Side-chain replacements in a minibinder against RutB

The starting design is a 79-residue minibinder that lays its second helix against the target, the peroxyureidoacrylate/ureidoacrylate amidohydrolase RutB from Actinomycetes, with some support from its third helix. All structures and changes in binding described here are computed, and none has been measured.

Target sequence: MTPAVVVIDVQNDFCHPRGVFAGAGLVVDDLDGLVANINTLVARAREQDVPVVWVTMEWADDAEVGLLASRSPFLATAGLRAGTWGCEPVDGLDVRPADRFVRKTRFSSFHRTGLEATLTELGADTLVVAGVRTDFCVESTVRDAFFRDYRAVVVRDAVAGYFPDLHENSLRVMGTVFARIAGTASEALPLPVGGAG

Starting binder sequence: SLWDRDLDTAEDYREAAREFIELKRELGGDPQYQFFLAGLTYFFNQLKKVPPGSPEARALFEKLREIHRALLEEHRARQ

Computed backbone of the complex, before any changes:
């Protein structure tokens, strides 16, 4: 099994107290702890020559928001617009120029993106997943990875959501068949050797 | 109702905010209303930053009215 770390949507609009989602009452409870845990995972990945892929969500204009604009009216005119501070990764993430970068406009990191092509170039067959929001972009990506015959590991202390019950339910659902749920970075990497079957 | 007429004073906006607090208390436990309630929260927070009766305040309240109408329609459809 050949891993790649995929960090999803850890951006100012989703996570920062001054971002658009916090302004709508959707708050990441312990952002500093989340950043520290993601950086621990990324450091383990670098020690093991495991590539890191940063996924960000953004829209070029109001029309690119799509159907979500009708279901979430504040996003129809605000948030995640290309070139804004809201689209930037949260300060303190260990992002490096040699890392891989994927931009998306929908919840799944696979939907109309270069993610699958990037994973093929890296020779990866397993995603080690961190980021936000557990029950939306993370779960959508994990489900799409499963449909493409990727293995997935979700790092529990490196994912976050806005609602504890939806977050925990999402982890339970993903853990049934879609992914292995690792508690921490040390449980996620290195991948288990016994997978040779 | 309050949502069906022009609101131009700080007291009008405070009354609308009180009705929103009631809605959030009633519906906030159901994930289906999550994005409607988030939208109302966002635009009420923006409304607090502008003078009552200003063009900006009126534009923001039009957004609030649209979301509130959509929320009530969604709630009614589930009765």
């Amino acid at each position: 099994m050949t891993p790649a770390v995929v960090v999803i949507d850890v951006q100012n609009d989703f996570c920062h107290p001054r971002g658009v989602f916090a302004g709508a009452g959707l708050v990441v409870d312990d952002l500093d702890g989340l950043v520290a845990n993601i950086n621990t995972l990324v450091a383990r990945a670098r020690e093991q020559d495991v590539p890191v892929v940063w996924v960000t969500m953004e829209w070029a204009d109001d029309a690119e928001v799509g159907l979500l604009a009708s279901r979430s009216p504040f996003l129809a005119t605000a948030g995640l617009r290309a070139g804004t501070w809201g689209c930037e990764p949260v300060d303190g993430l260990d992002v490096r120029p040699a890392d891989r970068f994927v931009r998306k406009t929908r919840f799944s990191s696979f939907h109309r993106t270069g993610l699958e092509a990037t994973l093929t170039e890296l020779g990866a067959d397993t995603l080690v997943v961190a980021g936000v929001r557990t029950d939306f972009c993370v779960e959508s990506t994990v489900r799409d990875a499963f449909f493409r015959d990727y293995r997935a590991v979700v790092v529990r202390d490196a994912v976050a959501g806005y609602f504890p019950d939806l977050h925990e339910n999402s982890l339970r659902v993903m853990g049934t068949v879609f992914a292995r749920i690792a508690g921490t970075a040390s449980e996620a990497l290195p991948l288990p050797v016994g997978g040779a079957g | 109702s309050l949502w069906d007429r022009d609101l131009d004073t700080a007291e009008d906006y405070r009354e609308a905010a009180r009705e929103f607090i009631e809605l959030k208390r009633e519906l906030g436990g159901d994930p289906q209303y999550q994005f409607f309630l988030a939208g109302l929260t966002y635009f009420f927070n923006q409304l607090k930053k502008v003078p009552p009766g200003s063009p900006e305040a009126r534009a923001l309240f039009e957004k609030l009215r649209e979301i509130h109408r959509a929320l009530l329609e969604e709630h009614r459809a589930r009765q």

At one end of binder helix 2, P31 rests on target L166, while Q34 lies against target F163 and hydrogen bonds to target R133. In the middle, F35 meets target S72 and F136, and A38, Y42 and F43 gather around target F74. Binder T41 and Y42 touch target A24, and N45 hydrogen bonds to the backbone of target G23. From helix 3, I67 leans on target P73. Each mutant is built on the template, meaning the best design so far, and every replacement is in the binder.

The first mutant, G39F/F43Y, changes a glycine that grazes target F74 and a phenylalanine that rests against it. With this pair, predicted binding weakens sharply, and no reliable bound arrangement emerges. A ring at position 39 may crowd the target, though the added hydroxyl at 43 could also contribute.

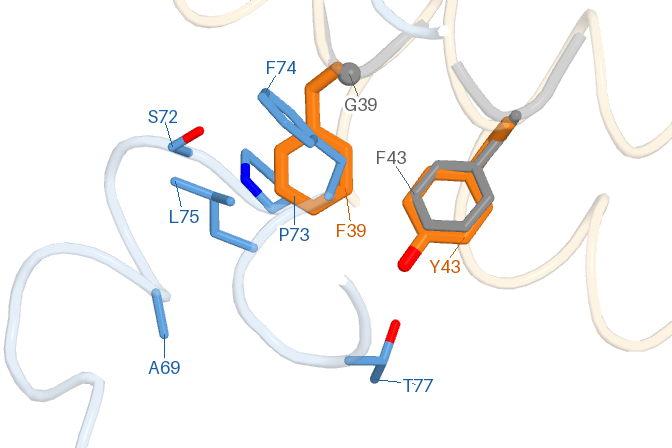
G39F/F43Y overlaid on the template pose near target P73 and F74, with old side chains gray, new ones orange and target residues blue. Here and below, any dashes link polar atoms that lie close in one sampled model; some don't hold up in repeat predictions, and the text doesn't count them.

Q34H replaces the glutamine that bonds to target R133 and touches target F163. This replacement is expected to raise affinity for the target. Histidine keeps the F163 contact and gives up the hydrogen bond. Its flat ring may suit the aromatic neighbour better, but the contacts alone do not explain the gain. H34 enters the template.

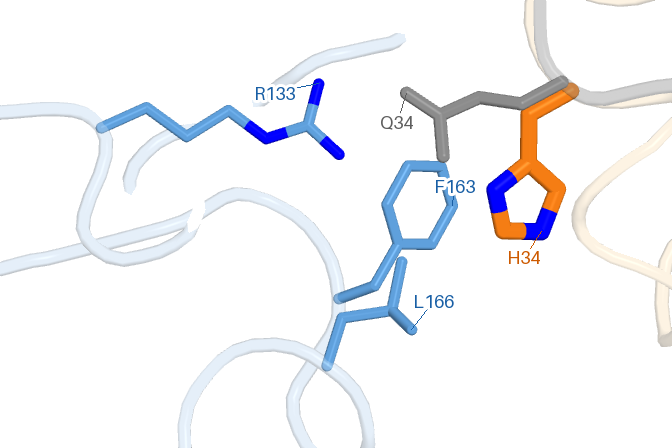
Q34H beside target R133, F163 and L166.

Y42Q/F43M/I67K alters the tyrosine lying across target V20, G23, A24, F74 and A78, along with the side chains touching target F74 and P73 from positions 43 and 67. Given these replacements, modelled binding drops steeply. The binder cannot be placed with confidence. Removing two rings and putting a charge beside a proline probably spoils a largely nonpolar patch, though the effects cannot be separated.

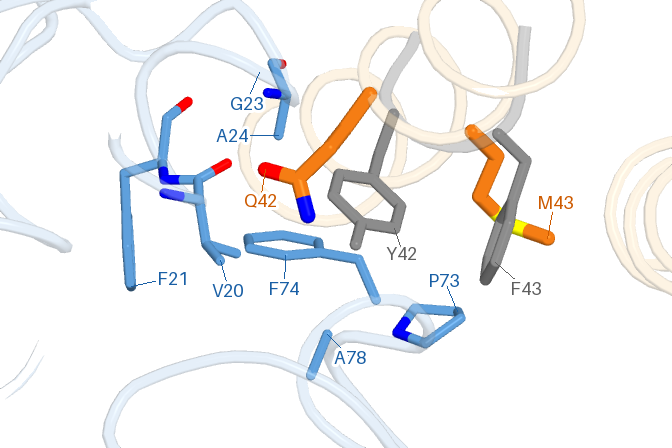
Y42Q and F43M on the template pose, with target V20, A24, P73, F74 and A78.

Y42N changes that same broadly engaged tyrosine by itself. If it goes ahead, the template is predicted to remain the far better binder. No dependable complex is found, which suggests that a short polar amide cannot cover the surface spanned by the ring.

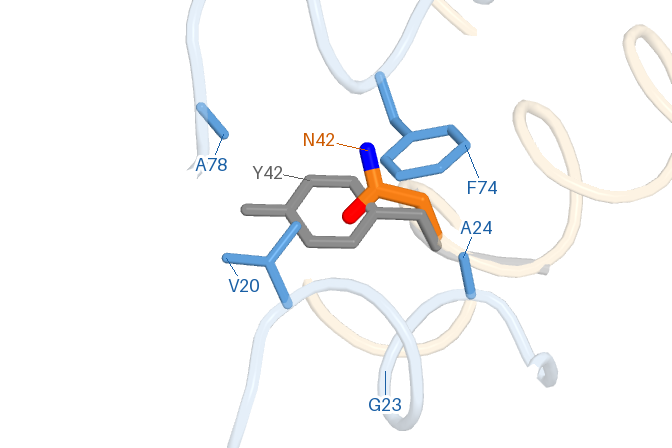
Y42N on the template pose, among target V20, G23, A24, F74 and A78.

F35E/I67T replaces the phenylalanine against target S72 and F136 and the helix 3 isoleucine on target P73. The computed outcome for engagement of the target is an improvement. E35 leaves F136 but stays against S72 and now hydrogen bonds to it. T67 still touches P73, as binder F43 now does too. A carboxylate may suit a site bordered by serine and arginines, but neither replacement is tested alone. Both are carried forward.

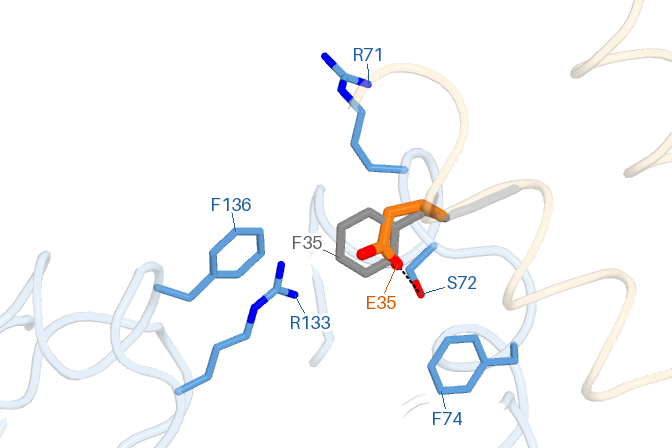
F35E with target R71, S72, F74, R133 and F136.

H34Y/E35M/T41Y changes the helix 2 residues that meet target F163, S72 and A24, respectively. With these replacements, predicted binding weakens. Y34 adds target L166 and a hydrogen bond to target D165, M35 trades S72 for target L26 and F74, and Y41 spreads over target G23 to G25. Binder H68 reaches target P73, but A38 loses target F74 and Y42 loses target V20 and A78. The new contacts may not repay the missing serine bond and the disturbed seating of Y42.

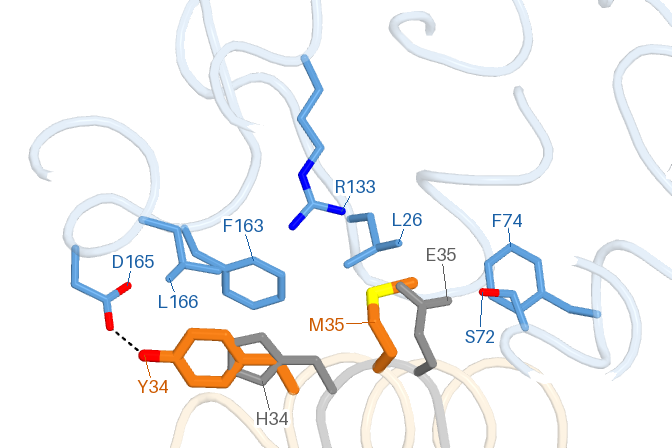
E35M and H34Y near target L26, S72, F74, F163, D165 and L166.

N45I replaces the asparagine that hydrogen bonds to the backbone of target G23. It is expected to lower affinity greatly, and the binder's position becomes uncertain. Isoleucine has no polar group to offer an exposed backbone, so the lost bond is a plausible cause, perhaps compounded by the branched shape.

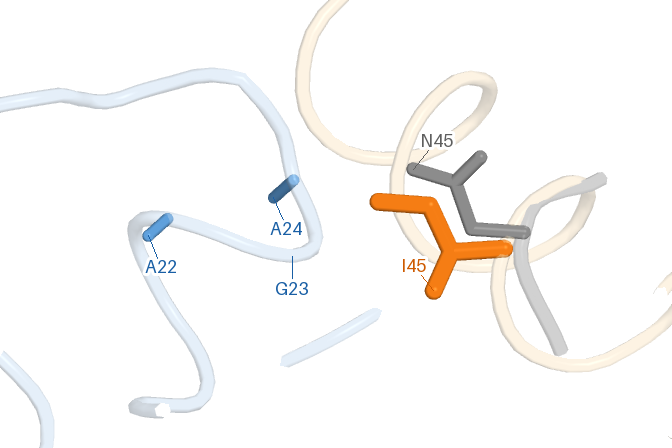
N45I on the template pose, next to target A22, G23 and A24.

Y42M/N45H changes both that asparagine and the tyrosine, which in this template touches target V20, A24, F74 and A78. Given the pair, computed binding falls a long way, leaving no trustworthy picture of the contacts. Methionine lacks the broad flat face of tyrosine, and histidine presents its polar atoms differently from asparagine. Either mismatch could be responsible.

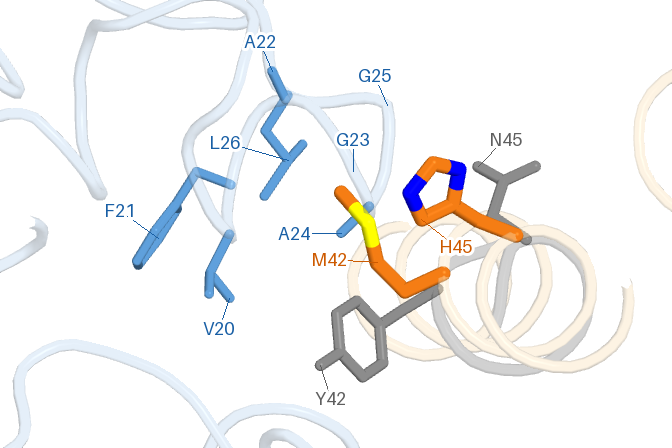
Y42M/N45H on the template pose, along target V20 to L26.

F36Y/G39S/A70R involves three little-used positions: G39 only brushes target P73 and F74, and F36 and A70 have no lasting contact. If this mutant goes ahead, the template is predicted to be outperformed. Y36 rests on P73, S39 fits against P73 and F74 and bonds to the F74 backbone, and R70 reaches from helix 3 to bond to the backbone of target S70.

Elsewhere, binder E35 gains a salt bridge to target R133 and binder K63 a hydrogen bond to target T77, while A38 loses target F74. Polar groups pairing with available backbone probably help, although no single replacement can take the credit. All three join the template.

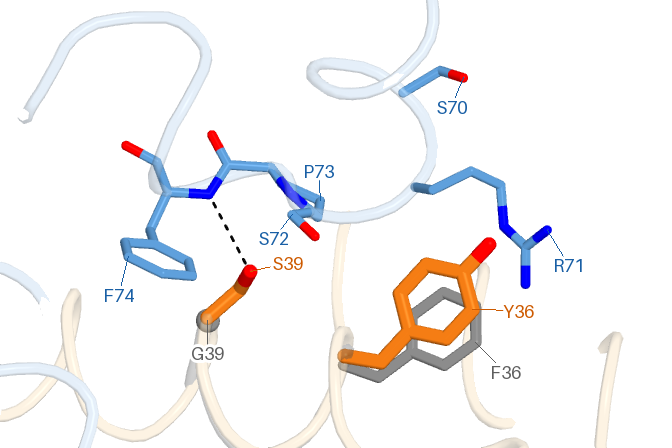
G39S and F36Y against target S70 to F74.

P31N/F43V replaces the proline on target L166 and the phenylalanine on target P73 and F74. The predicted outcome for engagement is a large loss, with no convincing placement of the binder. Valine may be too short to reach its partners, and asparagine is a less natural neighbour for leucine, but their shares are unknown.

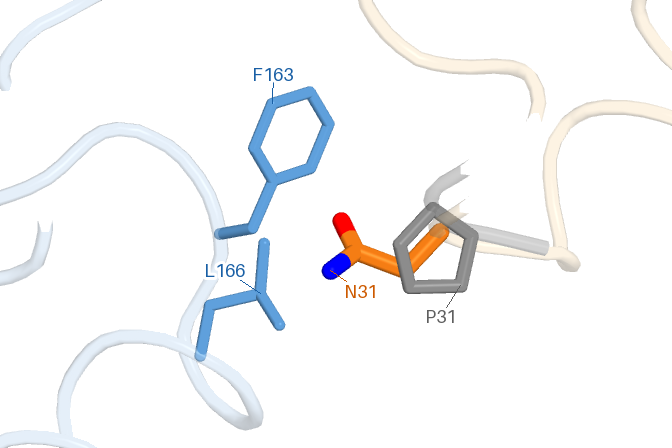
P31N on the template pose, beside target F163 and L166.

Y42L puts leucine in place of the tyrosine spanning target V20, G23, A24, F74 and A78. With it, modelled binding weakens severely, and the complex is poorly defined. Since asparagine also fares badly here, the position seems to depend on the reach, ring or hydroxyl of tyrosine. Hydrophobic character alone appears insufficient.

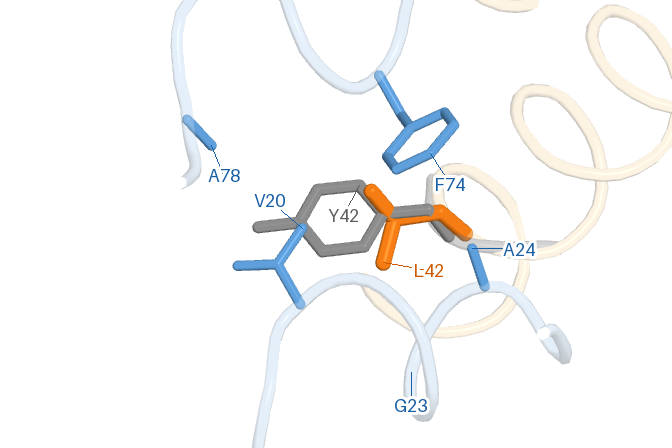
Y42L among target V20, G23, A24, F74 and A78.

Y36F/S39Q removes the hydroxyl from the ring on target P73 and lengthens the residue bonded to the backbone of target F74. The pair is expected to lower affinity substantially. F36 has no steady partner, whereas Q39 keeps the backbone bond and adds target S72. Binder Y42, however, comes away from target V20, G23 and A78. The longer glutamine may lever the helix out of position, though the lost Y36 contact could matter as well.

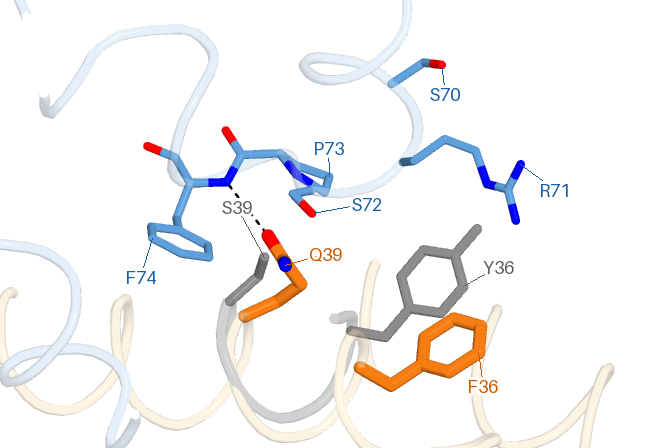
S39Q and Y36F against target S70 to F74.

L2M/K63R changes a loop leucine with no regular target contact and the helix 3 lysine bonded to target T77. Given these replacements, predicted binding stays about level. M2 remains uninvolved, and R63 keeps the T77 bond while adding one to the backbone of target P73. An extra hydrogen bond may be worth little where water competes for it. The template keeps L2 and K63.

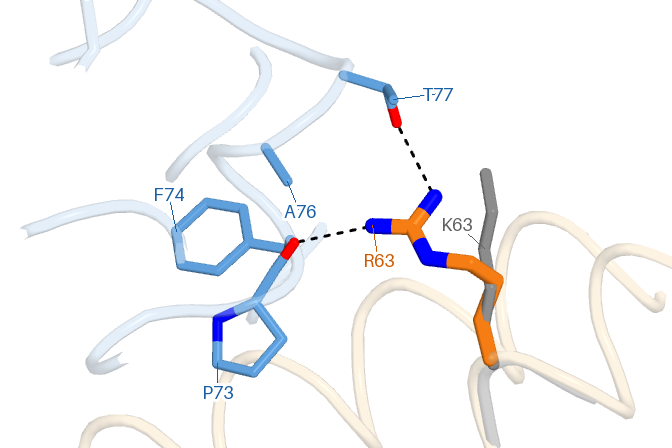
K63R with target P73, F74, A76 and T77.

A38W replaces the helix 2 alanine that sits against target L26. If it goes ahead, the template is expected to be the better binder by a wide margin. Tryptophan keeps L26 and reaches target F163, but binder H34 loses F163 and P31 loses target L166. Binder E35 gives up its salt bridge and touches target R71. The large ring appears to displace its neighbours from their partners.

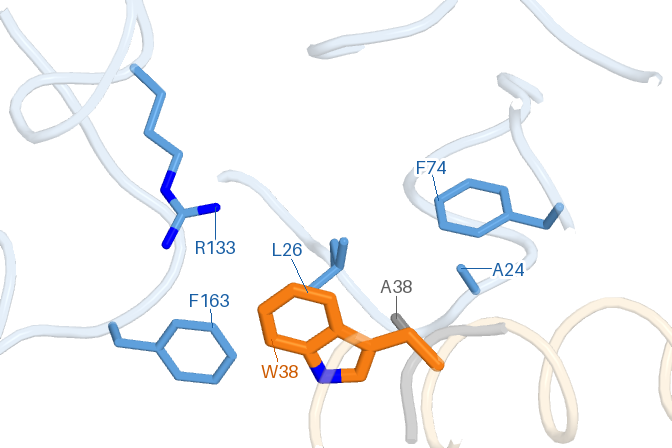
A38W with target A24, L26, F74, R133 and F163.

E35R/Y36I/S39E changes the glutamate paired with target S72 and R133, the tyrosine on target P73 and the serine bonded to target F74. The computed outcome is a heavy loss of engagement, and no bound position can be trusted. R35 would bring a positive charge near target arginines, and E39 would push a carboxylate against nonpolar rings. Both are plausible penalties, as is losing the ring at 36.

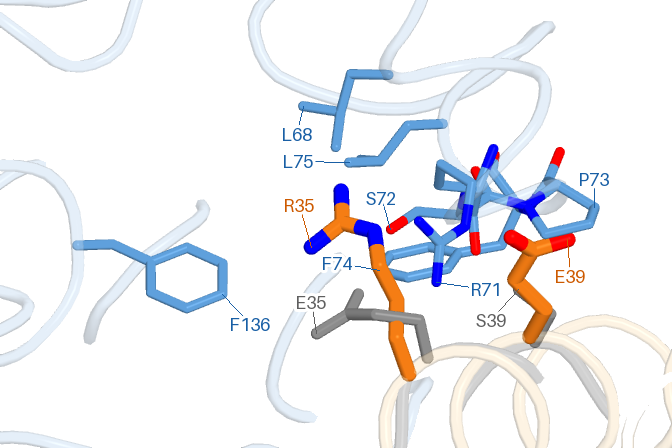
E35R and S39E on the template pose, near target R71, S72, P73, F74 and F136.

S39Y/R70N replaces the residues that hydrogen bond to the target backbone at F74 and S70. With this pair, predicted binding weakens greatly, and the binder finds no well-supported position. Tyrosine is probably too bulky at 39, in keeping with the other mutants carrying larger residues there, and asparagine may be too short to bridge from helix 3.

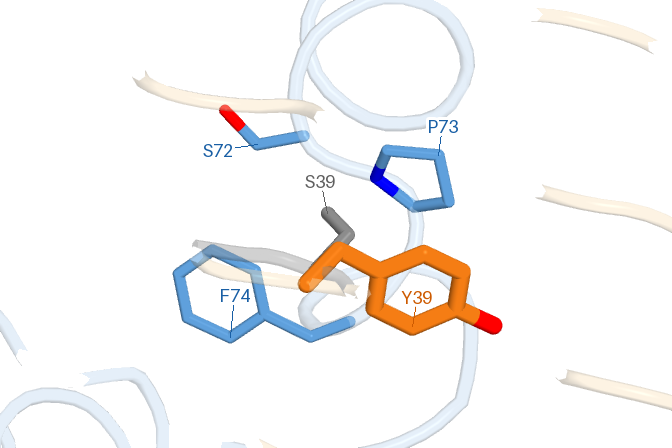
S39Y beside target S72, P73 and F74.

E35K/K63R/R70Q alters three charged residues, whose target partners are S72 and R133 for the first, T77 for the second and S70 for the third. The combination is expected to reduce affinity sharply. K35 lies against the like charge of target R71, R63 only skims the surface, Q70 holds no steady contact, and binder Y36 leaves target P73. Because K63R is tolerated alongside L2M, the charge reversal and the lost backbone bond are the likelier causes.

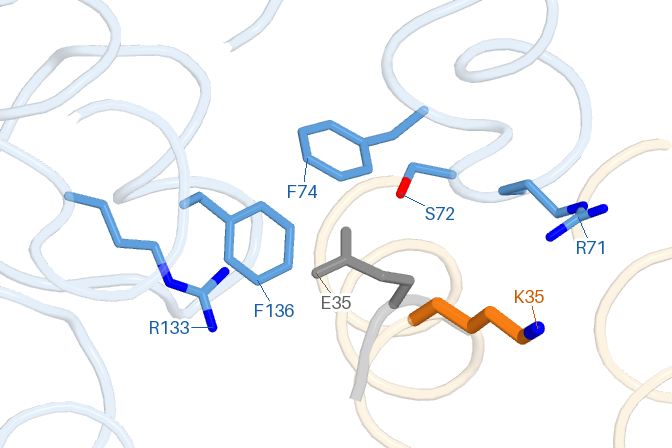
E35K with target R71, S72, F74, R133 and F136.

The best design overall carries Q34H/F35E/F36Y/G39S/I67T/A70R. It is predicted to bind far better than the starting design, and its interface is modelled with confidence.

Final binder sequence: SLWDRDLDTAEDYREAAREFIELKRELGGDPQYHEYLASLTYFFNQLKKVPPGSPEARALFEKLRETHRRLLEEHRARQ

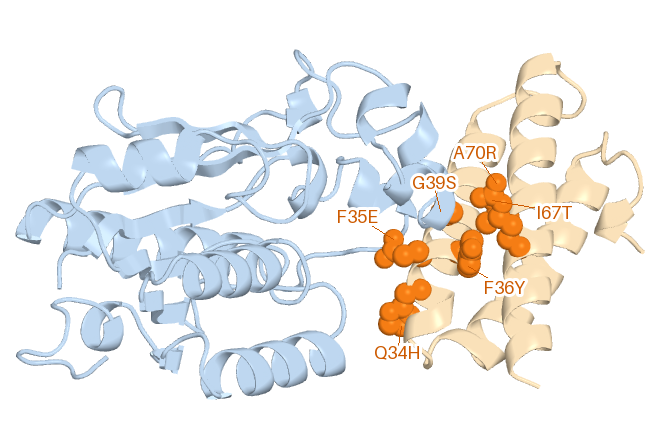
The whole final complex, with the target pale blue, the binder pale orange and the side chains that differ from the start as orange spheres.

The predictions favor a binder whose second helix fits closely around target P73 and F74 and continues over target G23 and A24. The clearest preferences, each backed by a single replacement, are tyrosine at binder position 42 to span the nonpolar patch, asparagine at 45 to meet the target backbone, alanine over tryptophan at 38, and histidine over glutamine at 34 beside target F163.

Less directly, the combined mutants favor glutamate at 35 for target S72 and R133, a small hydrogen-bonding serine at 39, tyrosine at 36 and phenylalanine at 43 around target P73, and proline at 31 on target L166. On helix 3, they favor arginine at 70 to reach the target backbone and accept either lysine or arginine at 63. The predictions weigh against a positive charge at 35, bulk at 38 or 39, smaller nonaromatic residues at 42, and new contacts that come at the cost of unseating binder Y42 or separating binder E35 from its polar partners.